Nanobody variants against a bacterial DUF2630 domain-containing protein

Target, the DUF2630 protein or one domain of it: MDLDEIITTIVAYEQEREAIYEDSKVTPEEHPRLAFLEAELPKLWDLRRRLEAAKAAGLSNIPVPPPDDPSKMIG

Starting nanobody: QVQLVESGGGLAQAGGSLRLSCAASGRTSFKHYYAWFRQPPGKEREFVAAGSWLVGSTYYADSVKGRFTISRDNAKNTVYLQMNSLKPEDTAVYYCAADGKLDPFKPENYDYWGQGTQVTVSS

Predicted structure:
Amino acid sequence: MDLDEIITTIVAYEQEREAIYEDSKVTPEEHPRLAFLEAELPKLWDLRRRLEAAKAAGLSNIPVPPPDDPSKMIG
Amino acid sequence: QVQLVESGGGLAQAGGSLRLSCAASGRTSFKHYYAWFRQPPGKEREFVAAGSWLVGSTYYADSVKGRFTISRDNAKNTVYLQMNSLKPEDTAVYYCAADGKLDPFKPENYDYWGQGTQVTVSS
């Protein structure tokens, strides 16, 4: 799991959420894309916090991974 | 080069079940989203289900919620679609997609696609 990819995704999602709210006053129940963003962002932030905490605790050479070996994430 | 190979399609009776598999070869890294799409006869390709490699979230089209389940086996580099309570409306070519980014519901956001597997559901 790449911390840079997580951060990049969070930034993109936050920018899109902001743009939706600036264009209209809608709720997630009325806007499927906004509902998706509001569901994904907390999970991404939680993952980011966990990875950063592990790095600060001296695990910088072994990132706090998803359950799987990063070499199995083909890309 | 990444190759996605679907299997498990075929003929089913209404109310029956099928399990589709999508095996990746070429040592792909599954970035963020993986998905199943389908193309019914004479219609545009439509979203069925997606999952996130990063956070484990899953999403389903309303027409399949409660009947279909997307899953994965990281050790086998394989994605599955369990299809229960099949209906004639589920008849389509089913496509596996990988390395989706940002919007898992749109086919143009996926870098890799399988060749498709036919699912036919008779009444």

The site was largely helical, spanning target residues Glu5 to Tyr13 and Arg33 to Leu47, with loop residues Met1, Asp2 and Pro67 alongside. Numbering is sequential along each chain, without an antibody scheme. All structures and outcomes were computed, and none was confirmed by experiment.

Initially, the binder's Tyr33 (CDR1) hydrogen-bonded to the target's Tyr13 and Glu40, while CDR2 lay against Phe36, Glu40, Lys43 and Leu44, and CDR3 against Ala12, Tyr13, Arg33 and Phe36. Each variant was made from and compared with the current lead, beginning with the starting nanobody.

1. Arg27Gln in CDR1 had a neutral predicted influence on binding and was not kept. Arginine had only grazed the target's Ile74, and glutamine found no stable partner. The pose shifted, but this peripheral charge seemed dispensable.

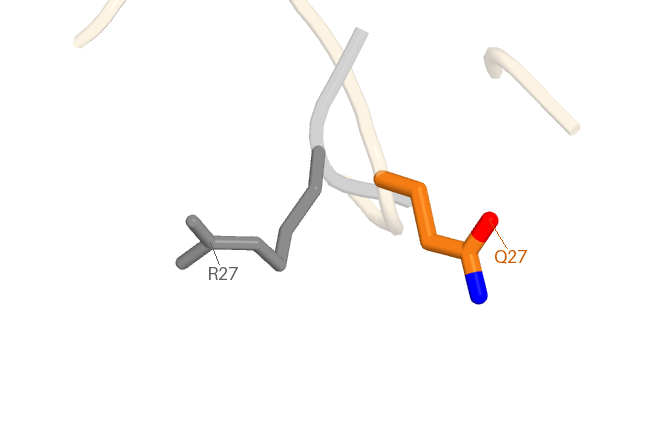
Arg27Gln, with no target residue near enough to draw; close-ups show old side chains in gray, new ones in orange and target residues in blue. The close-ups each come from a single predicted structure, whose polar contacts are dashed; the text counts only contacts that most of the models share.

2. In the model, Trp53Leu appeared to leave the binder better at binding, and it became the current lead. Both CDR2 side chains merely brushed the target's Met1. As the pose shifted, binder Ser57 gained a hydrogen bond to target Lys43 and binder Tyr33 left target Phe36, so the benefit was probably indirect.

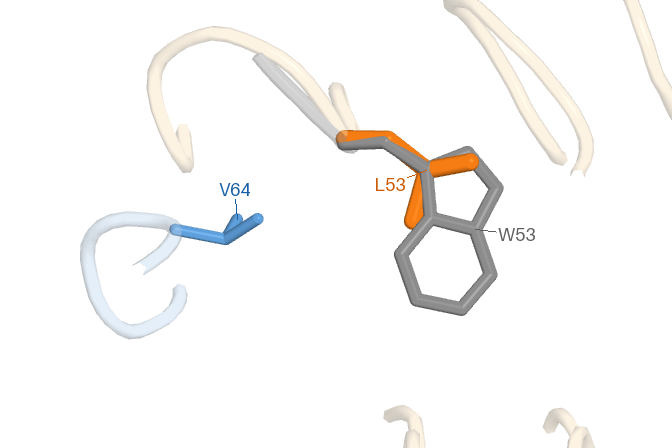
Trp53Leu with target Val64.

3. With Lys31Arg, the predicted interaction was undermined. The CDR1 residue traded packing against the target's Glu5 for a salt bridge, while binder Ser57 lost its bond to target Lys43. The new charge pair apparently did not offset the losses.

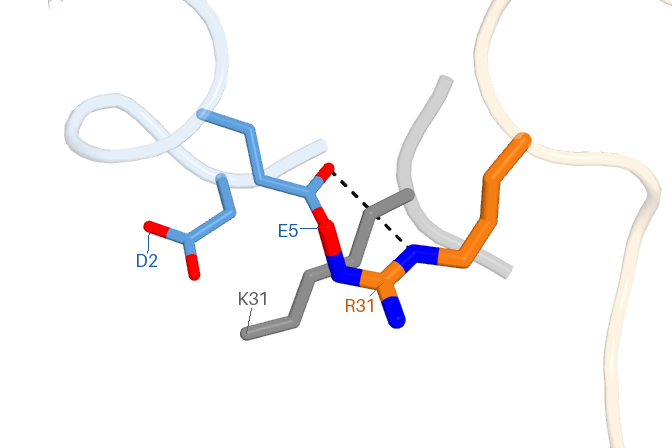
Lys31Arg with target Asp2 and Glu5.

4. Under Leu53Arg/Leu54Tyr/Pro104Arg, predicted affinity fell sharply, and no reliable pose emerged. Leu54 had rested on the target's Met1, Ile6 and Leu44, and Pro104 on its Phe36. Polar or charged groups may have suited these hydrophobic surfaces poorly, but no substitution could be singled out.

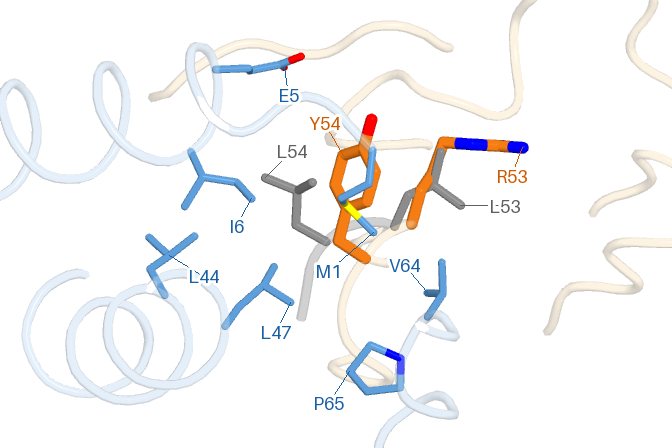
Leu53Arg and Leu54Tyr on the earlier pose, with target Met1, Ile6, Leu44 and Leu47.

5. The change Leu102Ser loosened the binder's modelled hold. This CDR3 residue kept its backbone hydrogen bonds to the target's Tyr13 and Arg33 but stopped packing against Thr9 and Tyr13. Serine was presumably too small to cover that helix face.

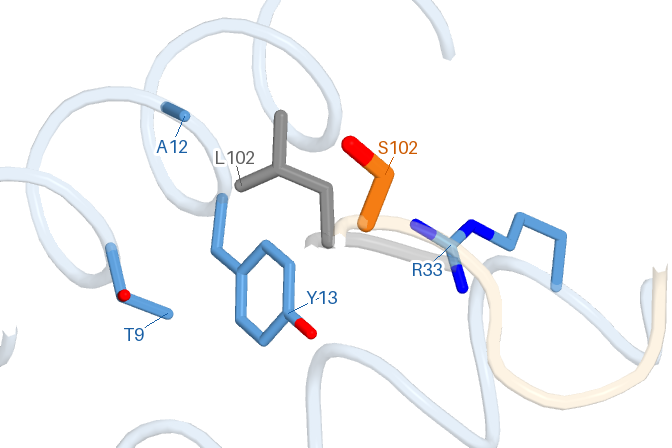
Leu102Ser with target Thr9, Ala12, Tyr13 and Arg33.

6. Ser52Asn/Leu53Val/Gly56Asp in CDR2 strongly disfavored predicted binding, leaving the pose uncertain. The original residues had made only glancing contacts, which explained little. One possibility was repulsion between the new aspartate and the target's Asp68.

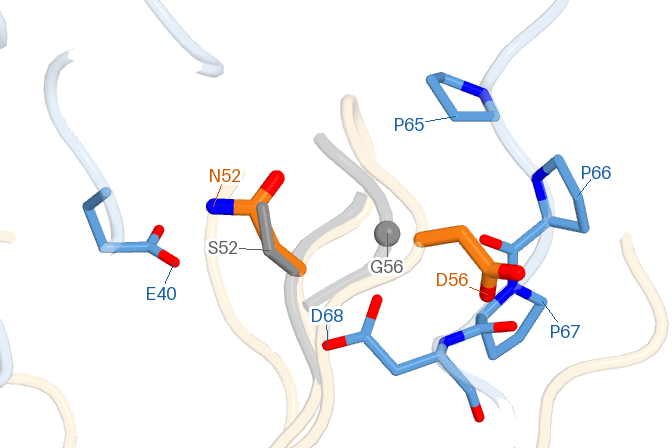
Ser52Asn and Gly56Asp on the earlier pose, with target Glu40, Pro67 and Asp68.

7. Lys31Gln/Ser57Tyr/Pro104Trp appeared to leave the modelled binder far worse at binding, with no dependable pose. Ser57 had hydrogen-bonded to the target's Glu40 and Lys43, and Pro104 had lain against its Phe36. Large rings may have crowded either spot, though the loss of Lys31 beside target Glu5 could also have contributed.

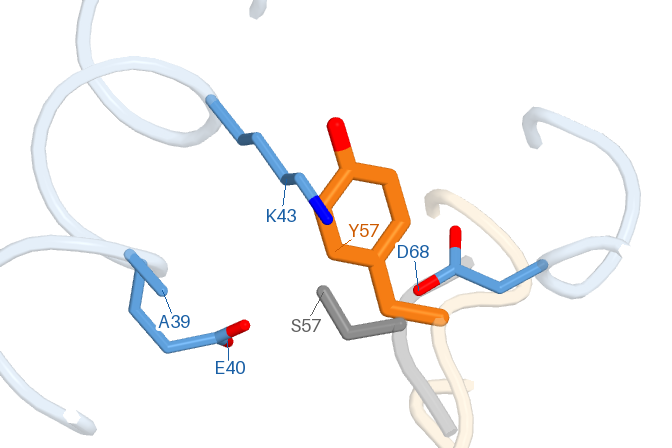
Ser57Tyr on the earlier pose, with target Glu40 and Lys43.

8. Val55Thr reinforced the predicted interaction and was carried forward. Threonine, shaped much like valine, kept the CDR2 packing against the target's Lys43 and Leu44 and added a hydrogen bond to Glu40, the likely source of the gain. In the shifted pose, binder Leu102 reached target Ala12 and binder Leu54 left target Met1.

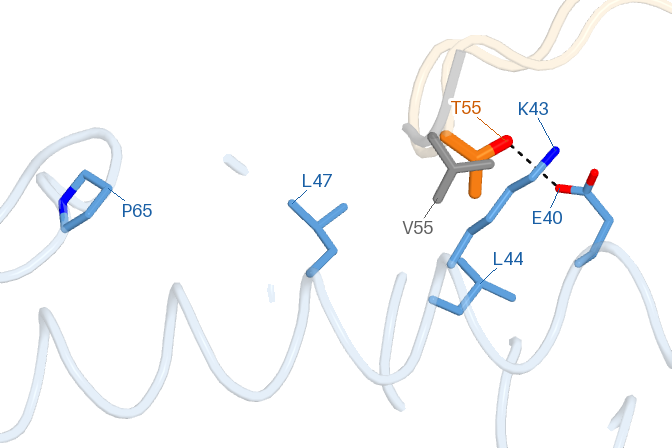
Val55Thr with target Glu40, Lys43 and Leu44.

9. Under Tyr33Arg/Thr55Ala/Tyr59Leu, expected affinity went down. Hydrogen bonds from these positions to the target's Tyr13 and Glu40 vanished, and the binder docked differently. Arg33 of the binder paired with target Glu14 but sat near the like-charged Arg17, Ala55 had no lasting contact, and Leu59 met target Pro42 and Asp46.

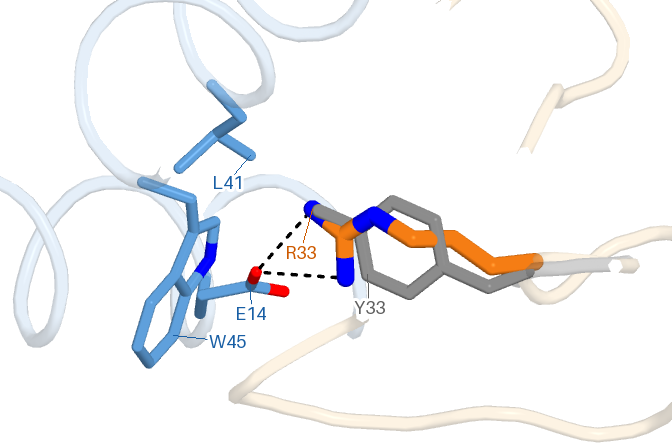
Tyr33Arg with target Glu14, Leu41 and Trp45.

10. The change Thr55Leu/Ser57Thr/Leu102Tyr made the modelled hold much looser. Leu55 could not hydrogen-bond to the target's Glu40, Thr57 lost the bond to Lys43, and Tyr102 exchanged Thr9 and Ala12 for Glu16. The pose shifted, bringing binder Tyr33 onto target Phe36 and Glu40 but pulling binder Leu54 off Ile6 and Leu44. The new contacts evidently did not compensate.

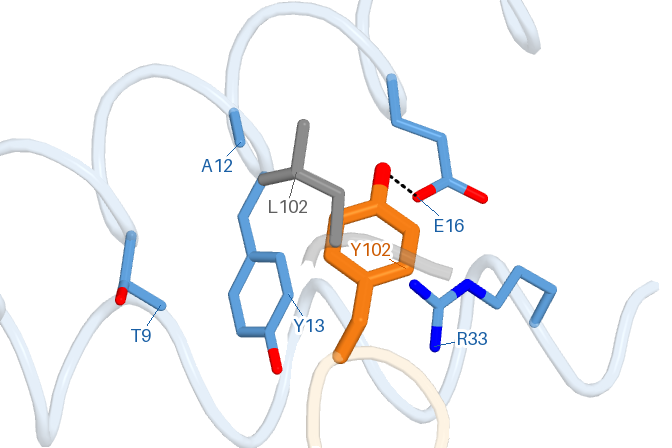
Leu102Tyr with target Thr9, Ala12, Tyr13, Glu16 and Arg33.

11. Tyr33Phe/Leu54Phe/Leu102Trp favored binding in the prediction and became the current lead. Phe33 gave up a hydrogen bond to the target's Tyr13 and packed against Phe36, which binder Phe105 released as the pose shifted. Phe54 extended leucine's coverage of target Glu5, Ile6 and Leu44 to Met1 and Leu47. Trp102 lay on target Thr9 and Ala12, keeping the backbone bonds. Broader nonpolar contact plausibly helped, although the individual contributions were not separated.

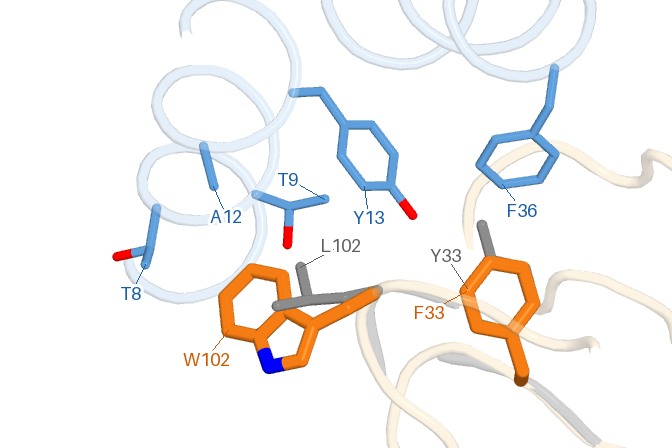
Tyr33Phe and Leu102Trp with target Thr9, Ala12, Tyr13 and Phe36.

12. In the model, Lys31Ser/Phe54Ile/Trp102Leu left the binder worse at binding. Ser31 hydrogen-bonded to the target's Glu5, but Ile54 retained only Met1, and Leu102 swapped Thr9 for Tyr13. Uncovering the hydrophobic patch seemed a likely cost.

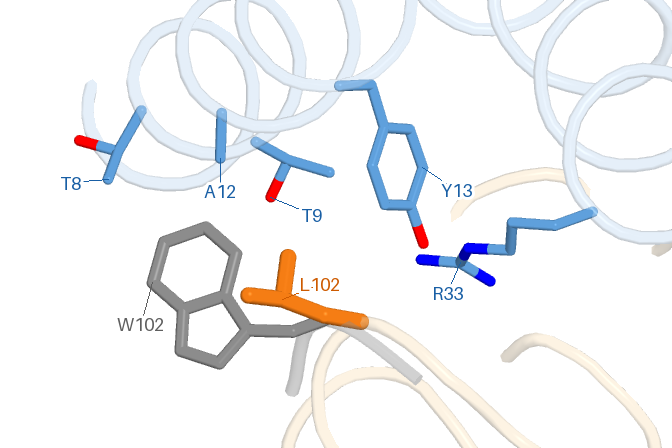
Trp102Leu with target Thr9, Ala12, Tyr13 and Arg33.

13. Thr55Asp severely undermined the predicted interaction, and no convincing pose remained. Threonine had hydrogen-bonded to the target's Glu40 and packed against it, Lys43 and Leu44. Aspartate probably forced two negative charges together while removing a useful methyl group.

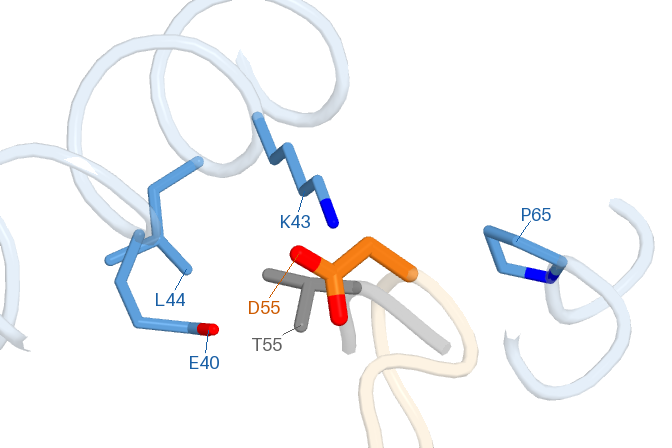
Thr55Asp on the earlier pose, with target Glu40, Lys43 and Leu44.

14. Under Phe33Met/Gly56Ala/Phe105Leu, computed affinity dropped steeply, and the binder could not be placed reliably. Phe33 had packed against the target's Phe36, Phe105 had skimmed it, and Gly56 had no regular partner. Lost aromatic contact or a constrained CDR2 turn could each have been responsible.

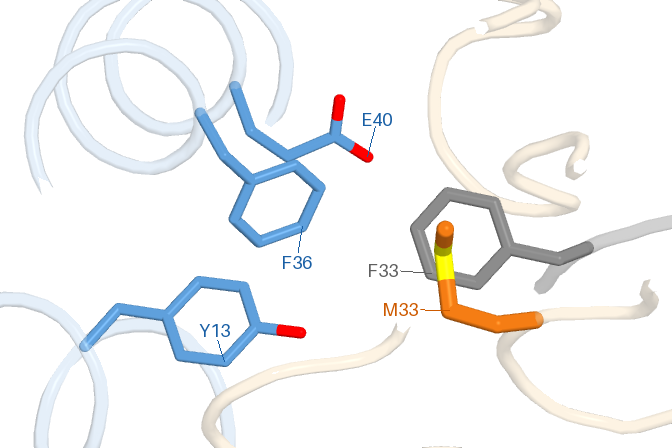
Phe33Met with target Tyr13, Phe36 and Glu40.

15. The change Lys101Arg made the modelled hold neither tighter nor looser and was not kept. This CDR3 residue turned a faint contact with the target's Glu5 into a salt bridge. However, binder Lys31 left Glu5 and binder Trp102 left target Thr9, perhaps cancelling the benefit.

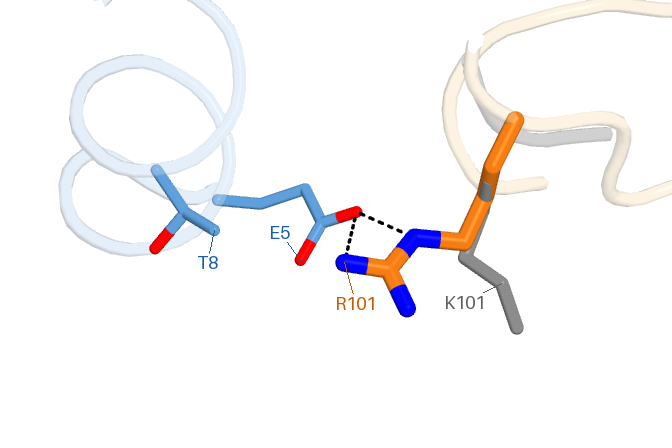
Lys101Arg with target Glu5 and Thr8.

16. Ser29Gly/Thr55Leu/Gly56Tyr heavily disfavored predicted binding. Position 29 stayed clear of the target, Leu55 gained target Leu47 but lost Glu40, and Tyr56 reached target Val64 and Pro67. The pose shifted, taking binder Lys31 and Phe54 off target Glu5. As in variant 10, the missing hydrogen bond at position 55 was a plausible contributor.

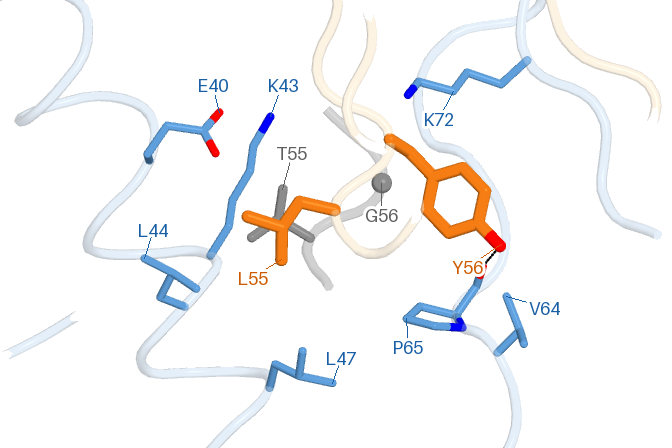
Thr55Leu and Gly56Tyr with target Glu40, Lys43, Leu47 and Val64.

17. Phe30Ser/His32Asn/Lys101Arg appeared to leave the modelled binder better at binding, and it became the current lead. Ser30 brushed the target's Asp2 and Glu5, where phenylalanine had no stable contact, and Asn32 touched Tyr13 more lightly than histidine had. Arg101 formed its salt bridge to Glu5, this time without displacing binder Lys31 or Trp102. Since Lys101Arg alone had been neutral, the CDR1 substitutions probably mattered, by themselves or together with it.

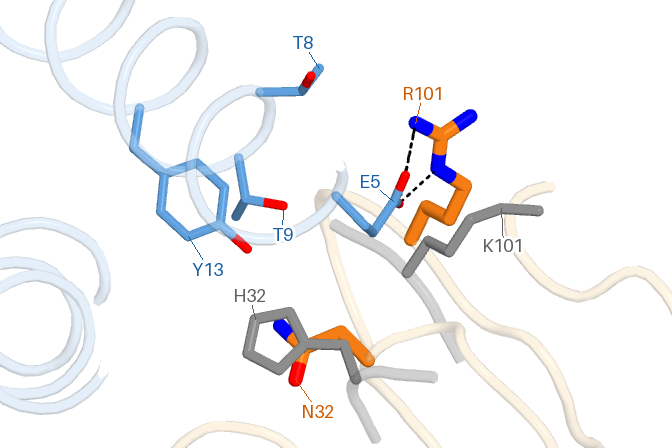
His32Asn and Lys101Arg with target Glu5, Thr9 and Tyr13.

18. With Ser30Lys/Phe54Ile/Thr58His, the predicted interaction was badly undermined. Neither Lys30 nor His58 engaged the target, and binder Lys31 left target Glu5 as the pose shifted. Ile54 again held only target Met1, suggesting that it could not fill phenylalanine's place.

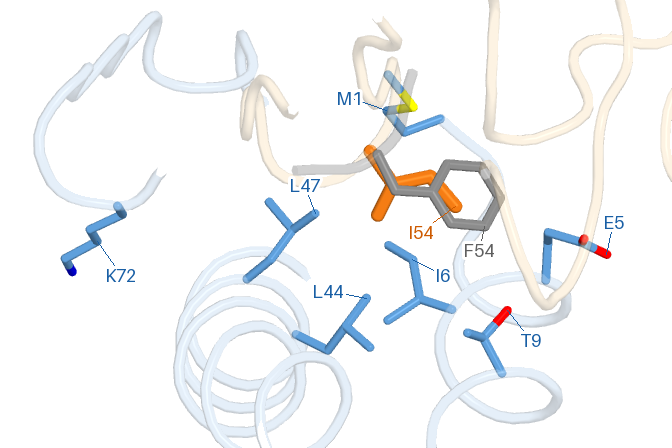
Phe54Ile with target Met1, Glu5, Ile6, Leu44 and Leu47.

19. Under Phe33Tyr/Phe54Leu/Asp103Glu, expected affinity went far down. Binder Tyr33 traded the target's Phe36 for a hydrogen bond to Tyr13, Leu54 kept only Ile6 and Leu44, and Glu103 preserved the salt bridge to target Arg33. In the shifted pose, binder Trp102 also left target Thr9. Reversing part of variant 11 probably sacrificed packing, though the longer acid could not be ruled out.

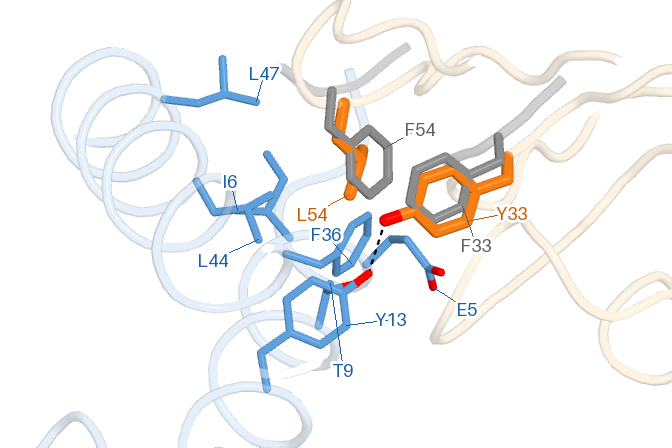
Phe33Tyr and Phe54Leu with target Ile6, Tyr13, Phe36 and Leu44.

The best design overall was variant 17, carrying Phe30Ser/His32Asn/Tyr33Phe/Trp53Leu/Leu54Phe/Val55Thr/Lys101Arg/Leu102Trp. It was predicted to bind far better than the starting nanobody, with a confidently modelled interface.

Final nanobody: QVQLVESGGGLAQAGGSLRLSCAASGRTSSKNFYAWFRQPPGKEREFVAAGSLFTGSTYYADSVKGRFTISRDNAKNTVYLQMNSLKPEDTAVYYCAADGRWDPFKPENYDYWGQGTQVTVSS

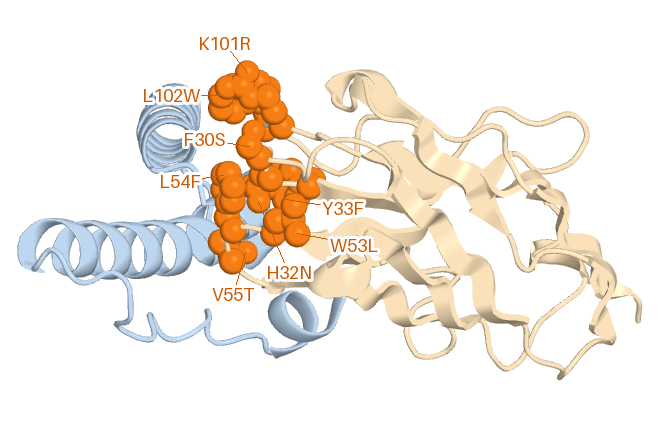
The final complex, with the target in pale blue, the binder in pale orange and side chains differing from the start as orange spheres.

For this target, the predictions favored nonpolar coverage supported by well-placed polar groups. Binder Phe54 filled the target patch around Met1, Ile6, Leu44 and Leu47, Trp102 covered Thr9 and Ala12, and Phe33, Tyr59 and Pro104 surrounded Phe36, although those aromatics were never tested singly. Target Glu40 was best met by neutral hydroxyls, from the small Thr55 and Ser57 and from Tyr59. Binder Asp103 paired with target Arg33, and Arg101 with Glu5.

The predictions argued against an acid at binder position 55 and a tiny side chain at 102. Less directly, they disfavored leucine at 55, isoleucine at 54, and replacing Gly56, Ser57 or Pro104, all tried only in combinations. An added salt bridge to target Glu5 brought no predicted gain when it came at the expense of existing contacts.